# A nanobody against a DNA base-flipping protein

The starting design is a nanobody that rests its framework and its third binding loop, CDR3, against a DNA base-flipping protein from Microbacteriaceae.

Target: MADAPGDDAVDFEGLVIGVVESIPEGFVMTYGQVAAAFGSRSSRGVGRVMAHAGHGLPWWRVIRASGHPPDGHEQEALQHYRAENTPLRWSRAGTWRVDLARAAWRG

Starting nanobody: EVQLLESGGGEVQPGGSLRLSCAASGFTVSGTAISWYRQAPGKQREWVSVITGSGGTSYAESVKGRFTISRDNAKNTLYLQMSSLRAEDTAVYYCVRIVLIPVGGLPQARIYWGQGTLVTVKP

Modelled complex:
């Protein structure tokens, strides 16, 4: 049972940052998986934190369930994935996505 | 066992400076993200700063330009250098490690808190 409001609750932003920083090289989590790691269903809230505080974080390790990094940042993300040996799936047309089956961090 | 022991808190005048330390044991601070949080009277615990395993840093907007997080890997110790302190910085400051552990094949966050160190900025 919770005590008075504002006592020991950890703010949502801090939880997101802590989880994202814990993702090791070569692994990823989806926005929903980040939220789920601390019992939240708010994948949109994770997205908002990443948009505001994500610049100093390993933001490329947080991806959409489709396997894609944030829109507009695909080339920068790809350089990180190559450097970290993050598993990718390549199409015959040369497009790519992160291979979630191999790259998802399980703890 | 993981332990986080904060020190360096105390009373300081507005505009003053203070350096907090967090001695870690049971894990290596090198290669690990470690954060500072704080709790002002009547408020929720709020994130202040993080240093990543690779050395990247990030700060809450309210402390940017005034606080600097760092670590000394040889001493297994995290620091928070605070300057230009204001009354609103009065809080208990905590050193925090968040770890993802597998629970039923899914990563769950486990949070390790220090005991906290009190910083009081006198009016």
């Amino acid at each position: 049972m919770a005590d008075a409001p504002g006592d020991d609750a950890v703010d949502f932003e801090g939880l997101v940052i802590g989880v994202v920083e814990s993702i090791p090289e070569g692994f990823v989590m989806t926005y929903g998986q980040v939220a789920a790691a601390f019992g939240s269903r708010s994948s949109r809230g994770v997205g908002r934190v990443m948009a505001h505080a994500g610049h100093g974080l390993p933001w490329w390790r947080v991806i959409r369930a489709s396997g894609h990094p944030p829109d507009g940042h695909e080339q920068e993300a790809l350089q990180h994935y190559r450097a970290e040996n993050t598993p990718l799936r390549w199409s015959r047309a040369g497009t790519w996505r992160v291979d979630l089956a191999r790259a998802a961090w399980r703890g | 066992e993981v332990q986080l022991l904060e020190s360096g808190g105390g009373e300081v005048q507005p505009g003053g400076s203070l350096r907090l330390s967090c001695a870690a044991s049971g894990f290596t601070v090198s290669g690990t993200a470690i954060s500072w949080y704080r709790q002002a009277p009547g408020k929720q615990r709020e994130w202040v700063s993080v240093i990543t395993g690779s050395g990247g840093t990030s700060y809450a907007e309210s402390v940017k330009g005034r606080f600097t997080i760092s670590r000394d890997n040889a001493k297994n110790t995290l620091y928070l250098q605070m300057s230009s302190l204001r009354a609103e910085d009065t809080a208990v400051y905590y050193c925090v490690r968040i770890v993802l552990i597998p629970v039923g094949g899914l990563p769950q966050a486990r949070i390790y808190w220090g005991q906290g160190t009190l910083v009081t900025v006198k009016p």

Residues are numbered sequentially along each chain, not by an antibody scheme. The nanobody's framework covers the target from D8 to I17, while CDR2 reaches target E21. CDR3 crosses the helix bearing target G18, V19 and S22 and extends to the target's tail, W105 to G107.

All structures and outcomes here are computed, so changes in binding are predictions rather than measurements. Each round mutates the template, the best nanobody so far, and is compared with it.

## CDR3 on the target helix and tail

What does T57H+L100S do, given that T57 grazes target G56 and L100 lies against target V19, S22, M29 and W105? The variant is inferior by the score. H57 has no steady partner, and S100 makes only a backbone hydrogen bond to target S22. Losing leucine's nonpolar packing is a plausible cause, though the two mutations are not separated.

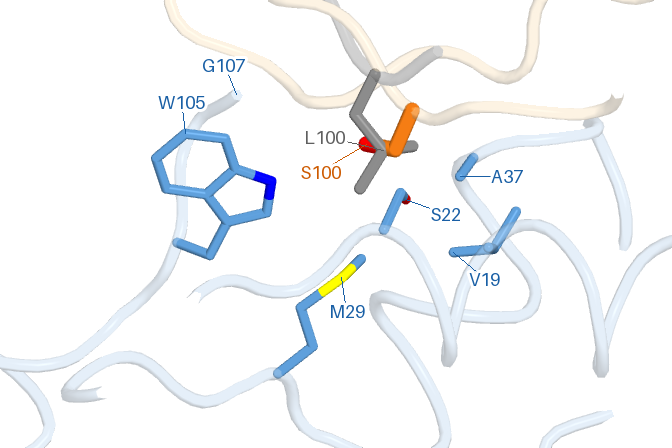
L100S, with the old side chain gray, the new one orange, and target residues including V19, S22, M29 and W105 blue. Throughout, dashed lines are the polar contacts of just the one model drawn; some don't hold up in repeat predictions, and the text doesn't count them.

I98 sits against target G18, and its backbone hydrogen-bonds to target S22. How does I98R fare? By the score it is far inferior, and the complex cannot be modelled reliably. Glycine leaves a shallow patch on the helix that probably suits a compact hydrocarbon better than a long, charged arginine.

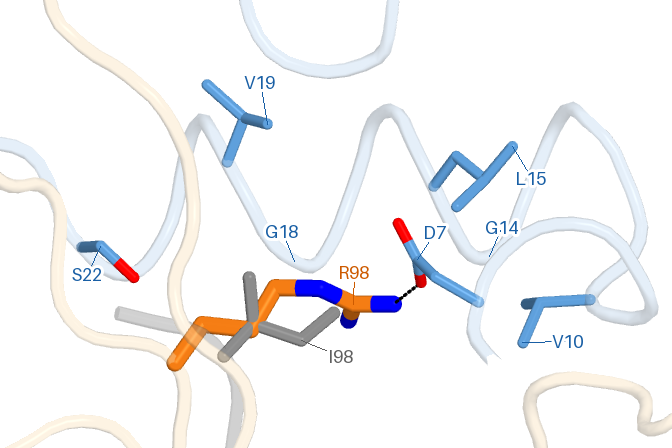
I98R near target L15, G18, V19 and S22.

What follows from L100R, at the leucine touching target V19, S22, M29 and W105? This is also far inferior, with no dependable binding arrangement. Where serine may simply leave a gap, arginine likely forces bulk and charge into a largely nonpolar site.

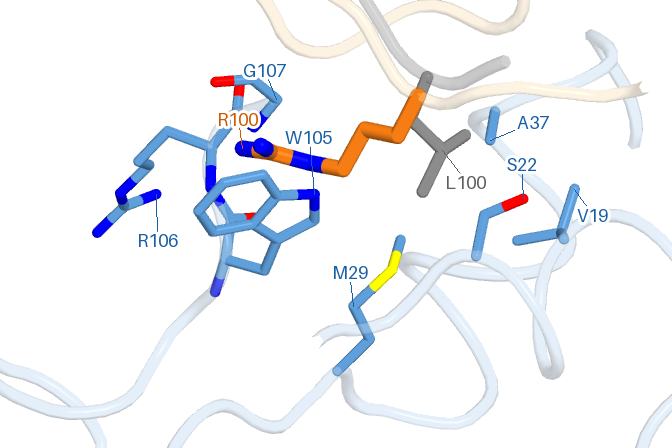
L100R overlaid on the template's pose, near target V19, S22, M29 and W105.

V50 skims target I17 and E21, while P107 rests on target M29 and R106. What comes of V50L+P107H? The pair proves far inferior by the score. No reliable placement emerges; proline's rigid ring may help shape CDR3, but either mutation could be responsible.

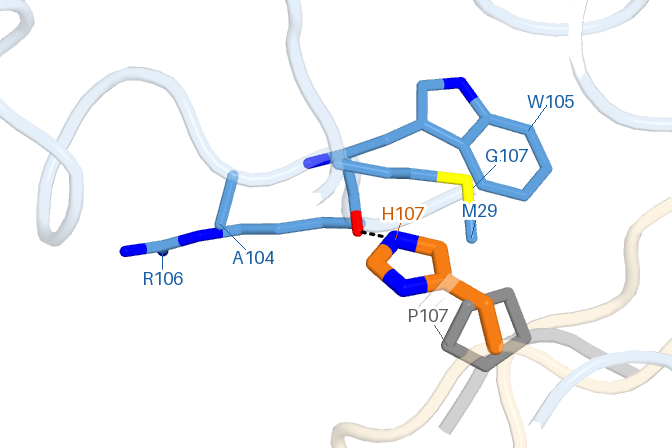
P107H beside target M29, W105 and R106.

And L100H+I101Q+P107L, which replaces both residues touching target M29, along with I101 at the edge of target R106 and G107? Again the result is far inferior. Its contacts are uncertain, though a polar ring at 100 and the loss of proline could both disturb the loop's fit. The starting design remains the template.

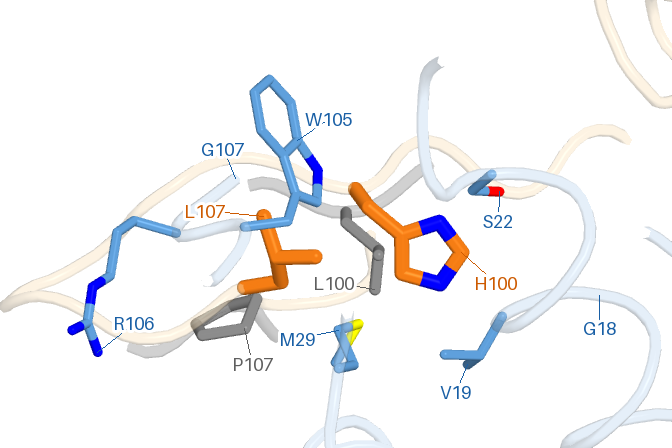
L100H+P107L overlaid on the template's pose, near target V19, M29, W105 and R106.

## CDR2 and the flanks of CDR3

T52 leans on target E21. What is the effect of T52N? It is superior by the score and becomes the template. N52 hydrogen-bonds to the backbone of target G56, suggesting that its amide reaches a useful partner in this pose. Elsewhere, binder Q44 bonds to the backbone of target D8, and binder Y112 meets target M1.

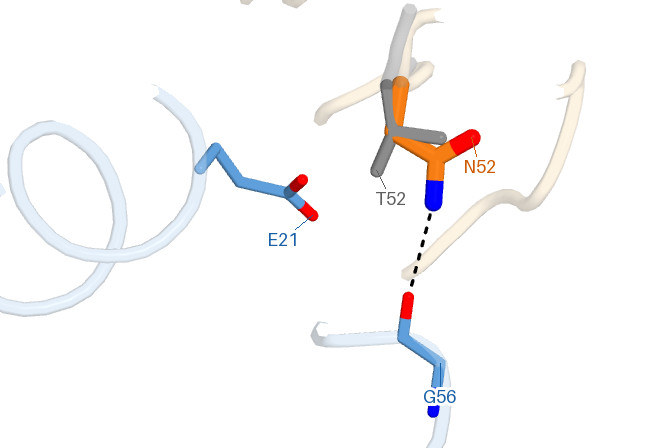
T52N with target E21 and G56.

How does I98L+P107E compare, changing the isoleucine on target G18 and S22 and the proline on target M29 and R106? It comes out far inferior. L98 touches target G18 and V19 but lacks the S22 bond. E107 keeps target R106 and bonds to the backbone of target G107, but leaves M29. The new polar contact apparently cannot offset these losses.

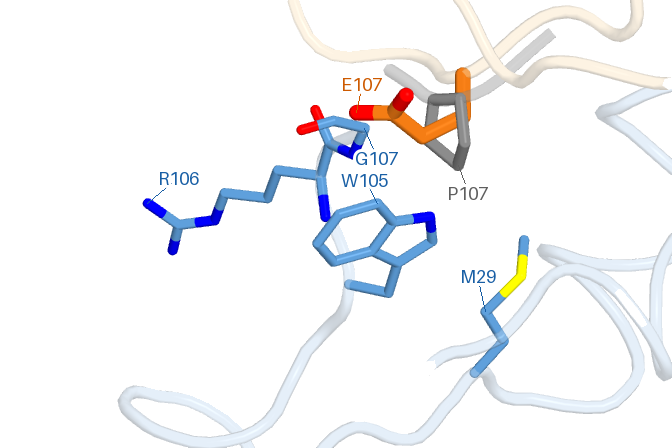
P107E among target M29, W105, R106 and G107.

N52 bonds to target G56, I98 covers target G18, and A109 pairs backbone to backbone with target A37. What happens with N52L+I98V+A109D? The score rates it far inferior, and its placement is unresolved. Removing an amide, shortening a packing side chain and adding a charge could each contribute.

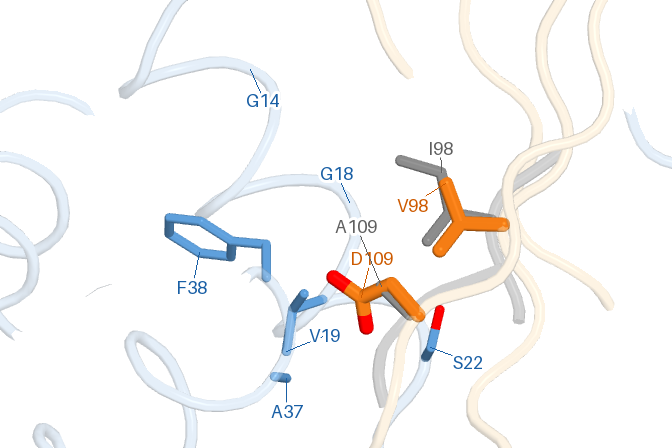
I98V+A109D overlaid on the template's pose, near target G18, S22, A37 and F38.

What about N52T+L106Q+Q108R, where N52 bonds to target G56, and L106 and Q108 brush target R106 and A37, respectively? This combination is inferior by the score. T52 and Q106 make only glancing contacts, while R108 bonds to the backbones of target A36 and A37. Undoing the earlier gain at 52 is a likely cost.

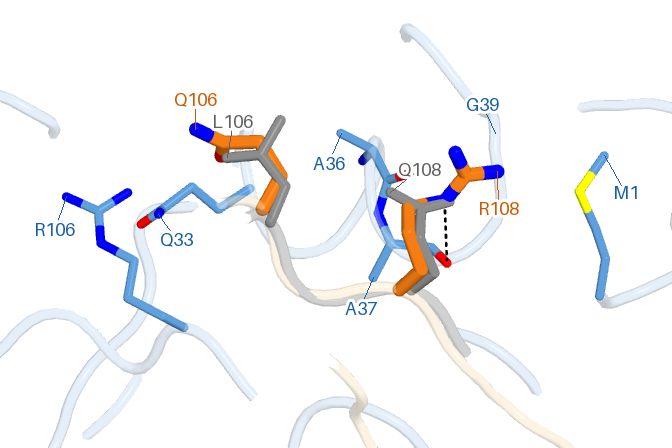
L106Q+Q108R with target Q33, A36, A37 and R106.

P102 rests on target G107, and G105 just reaches target R106. Where does P102L+G105N rank? It is inferior to the template. L102 spreads over target W105 to G107, N105 finds no steady partner, and binder P107 loses target R106. Proline and glycine may support a loop shape that matters more than the added contact.

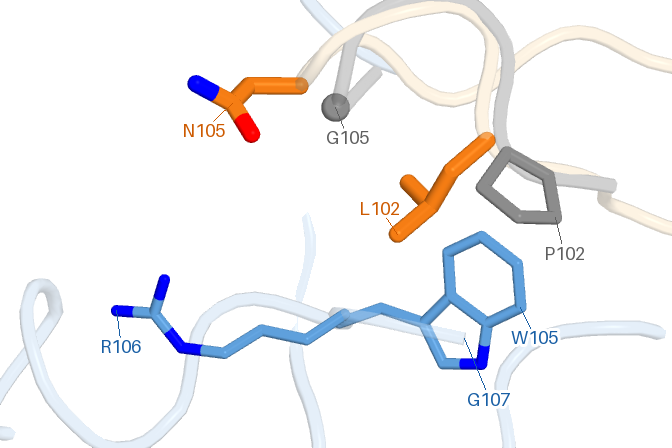
P102L+G105N beside target W105, R106 and G107.

What does Q108R do alone, at the glutamine grazing target A37? The score is essentially level, so the template keeps Q108. R108 lies against target A37 and bonds to its backbone, but such a bond may merely replace one with water.

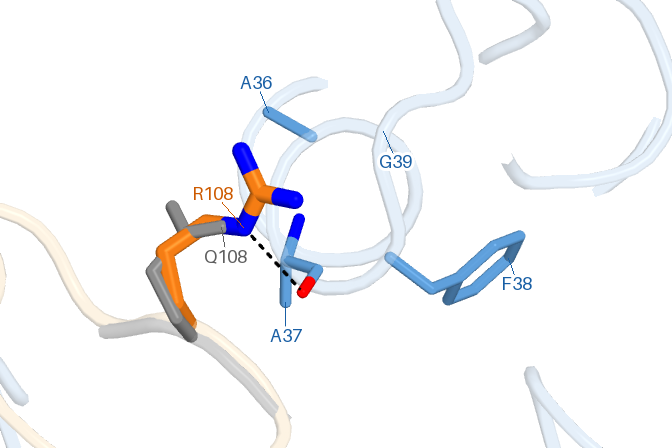
Q108R near target A36, A37 and F38.

## Around target E21

A33 in CDR1 touches target E21, while G53 has no lasting contact. What results from A33K+G53S? The pair is superior by the score, and both mutations enter the template. K33 lies along target E21 and S22, with no salt bridge evident, and S53 has no steady partner. Binder Q108 gains a bond to the backbone of target A36. Added packing or a less flexible CDR2 might help, but neither mutation is tested alone.

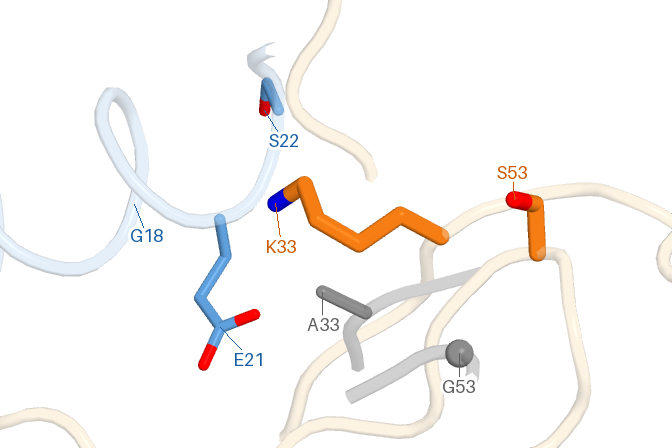
A33K+G53S with target G18, E21 and S22.

In this template K33 contacts target E21 and S22, while neither N52 nor V99 touches the target steadily. How does K33A+N52T+V99G perform? By the score it is superior, and it becomes the template. The nanobody shifts: S53 and the backbone of A33 hydrogen-bond to target E21, T52 meets target L57, and S54 bonds to the backbone of target G56. Binder Y37 gives up target G14. G99 only grazes target S22, but its flexibility may permit this seating, which could explain why threonine now serves at 52.

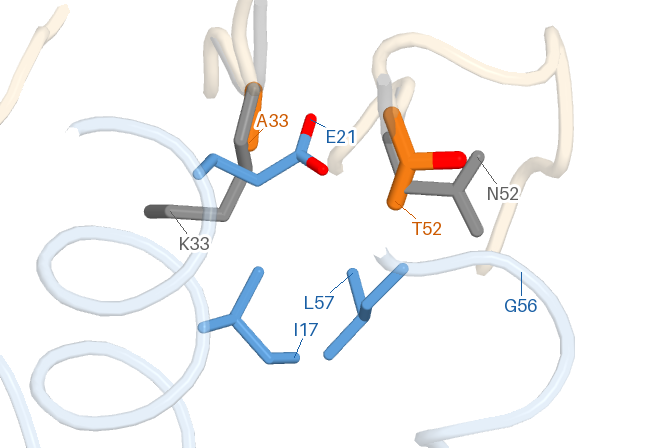
K33A+N52T with the earlier binder overlaid on the variant's pose, near target E21, G56 and L57.

## CDR3 from base to tip

I98 now contacts target L15 as well as G18 and S22. What does I98Q bring? The variant is far inferior by the score and has no trustworthy pose. Glutamine is uncharged, so polarity itself appears poorly suited to this patch.

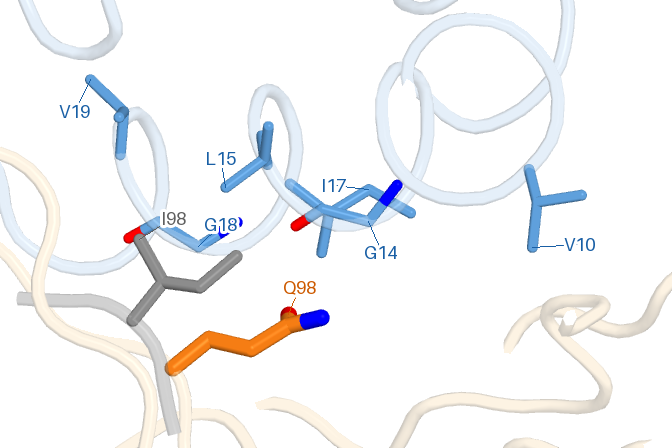
I98Q near target G14, L15, G18 and V19.

What happens when I111P replaces the isoleucine lying against target D7 and V10? The outcome is inferior. P111 makes no steady contact, and proline probably both removes useful packing and constrains the base of the loop.

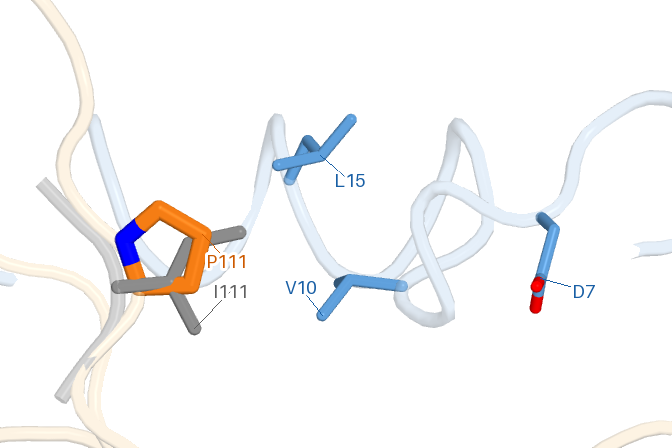
I111P with target D7, V10 and L15.

P102 touches target G107, P107 covers target M29 and R106, and A109 bonds to the backbone of target A37. How does P102T+P107F+A109L fare? The score places it as inferior. T102 retains target G107 and F107 adds target W105, but L109 loses the backbone pairing, and binder I98 and L100 lose their contacts with target S22. The larger side chains may lift the loop from the helix.

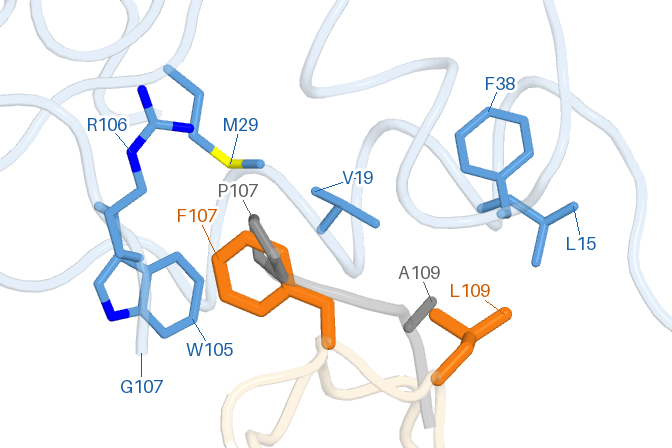
P107F+A109L among target V19, M29, F38, W105 and R106.

G99 lightly touches target S22, and P102 sits on target G107. What does G99V+P102S do? It is far inferior by the score. S102 bonds to the backbone of target R106, but the nanobody shifts, losing the backbone bonds from A33 and S53 to target E21 and the contact of T52 with target L57. This fits a role for glycine at 99, although losing proline may also matter.

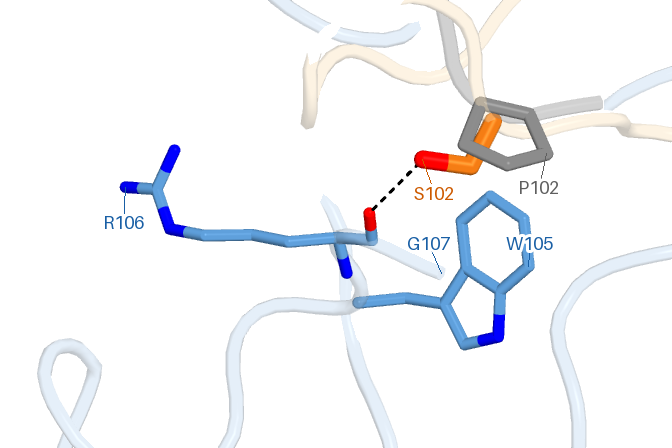
P102S beside target W105, R106 and G107.

## The whole interface

The best design is the template produced by K33A+N52T+V99G: EVQLLESGGGEVQPGGSLRLSCAASGFTVSGTAISWYRQAPGKQREWVSVITSSGGTSYAESVKGRFTISRDNAKNTLYLQMSSLRAEDTAVYYCVRIGLIPVGGLPQARIYWGQGTLVTVKP

Because positions 33 and 52 return to their starting residues, it differs from the start only by G53S+V99G. It is far superior to the start by the score, and its interface is predicted with confidence.

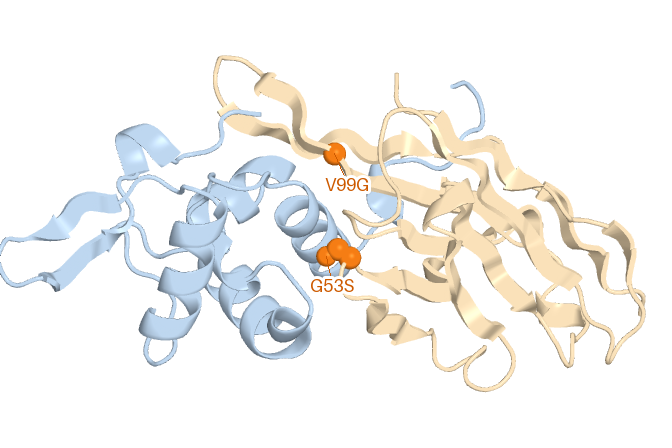
The final complex, with the target pale blue, the binder pale orange and the side chains that differ from the start as orange spheres.

The predictions favor a nonpolar CDR3 core: isoleucine at 98 on target L15 and G18, leucine at 100 on target V19 and S22, and isoleucine at 111 joining framework Y37 and W113 around target V10. They also favor prolines at 102 and 107 against the target's tail and a small alanine at 109 beside target A37, though that evidence comes from combined mutations. Near target E21, G56 and L57, they prefer small binder residues, A33 and the polar T52, S53 and S54, accompanied by glycine at 99. They argue against charged or polar side chains at 98 and 100, proline at 111, and added bulk that comes at the expense of the backbone hydrogen bonds to target S22 and A37.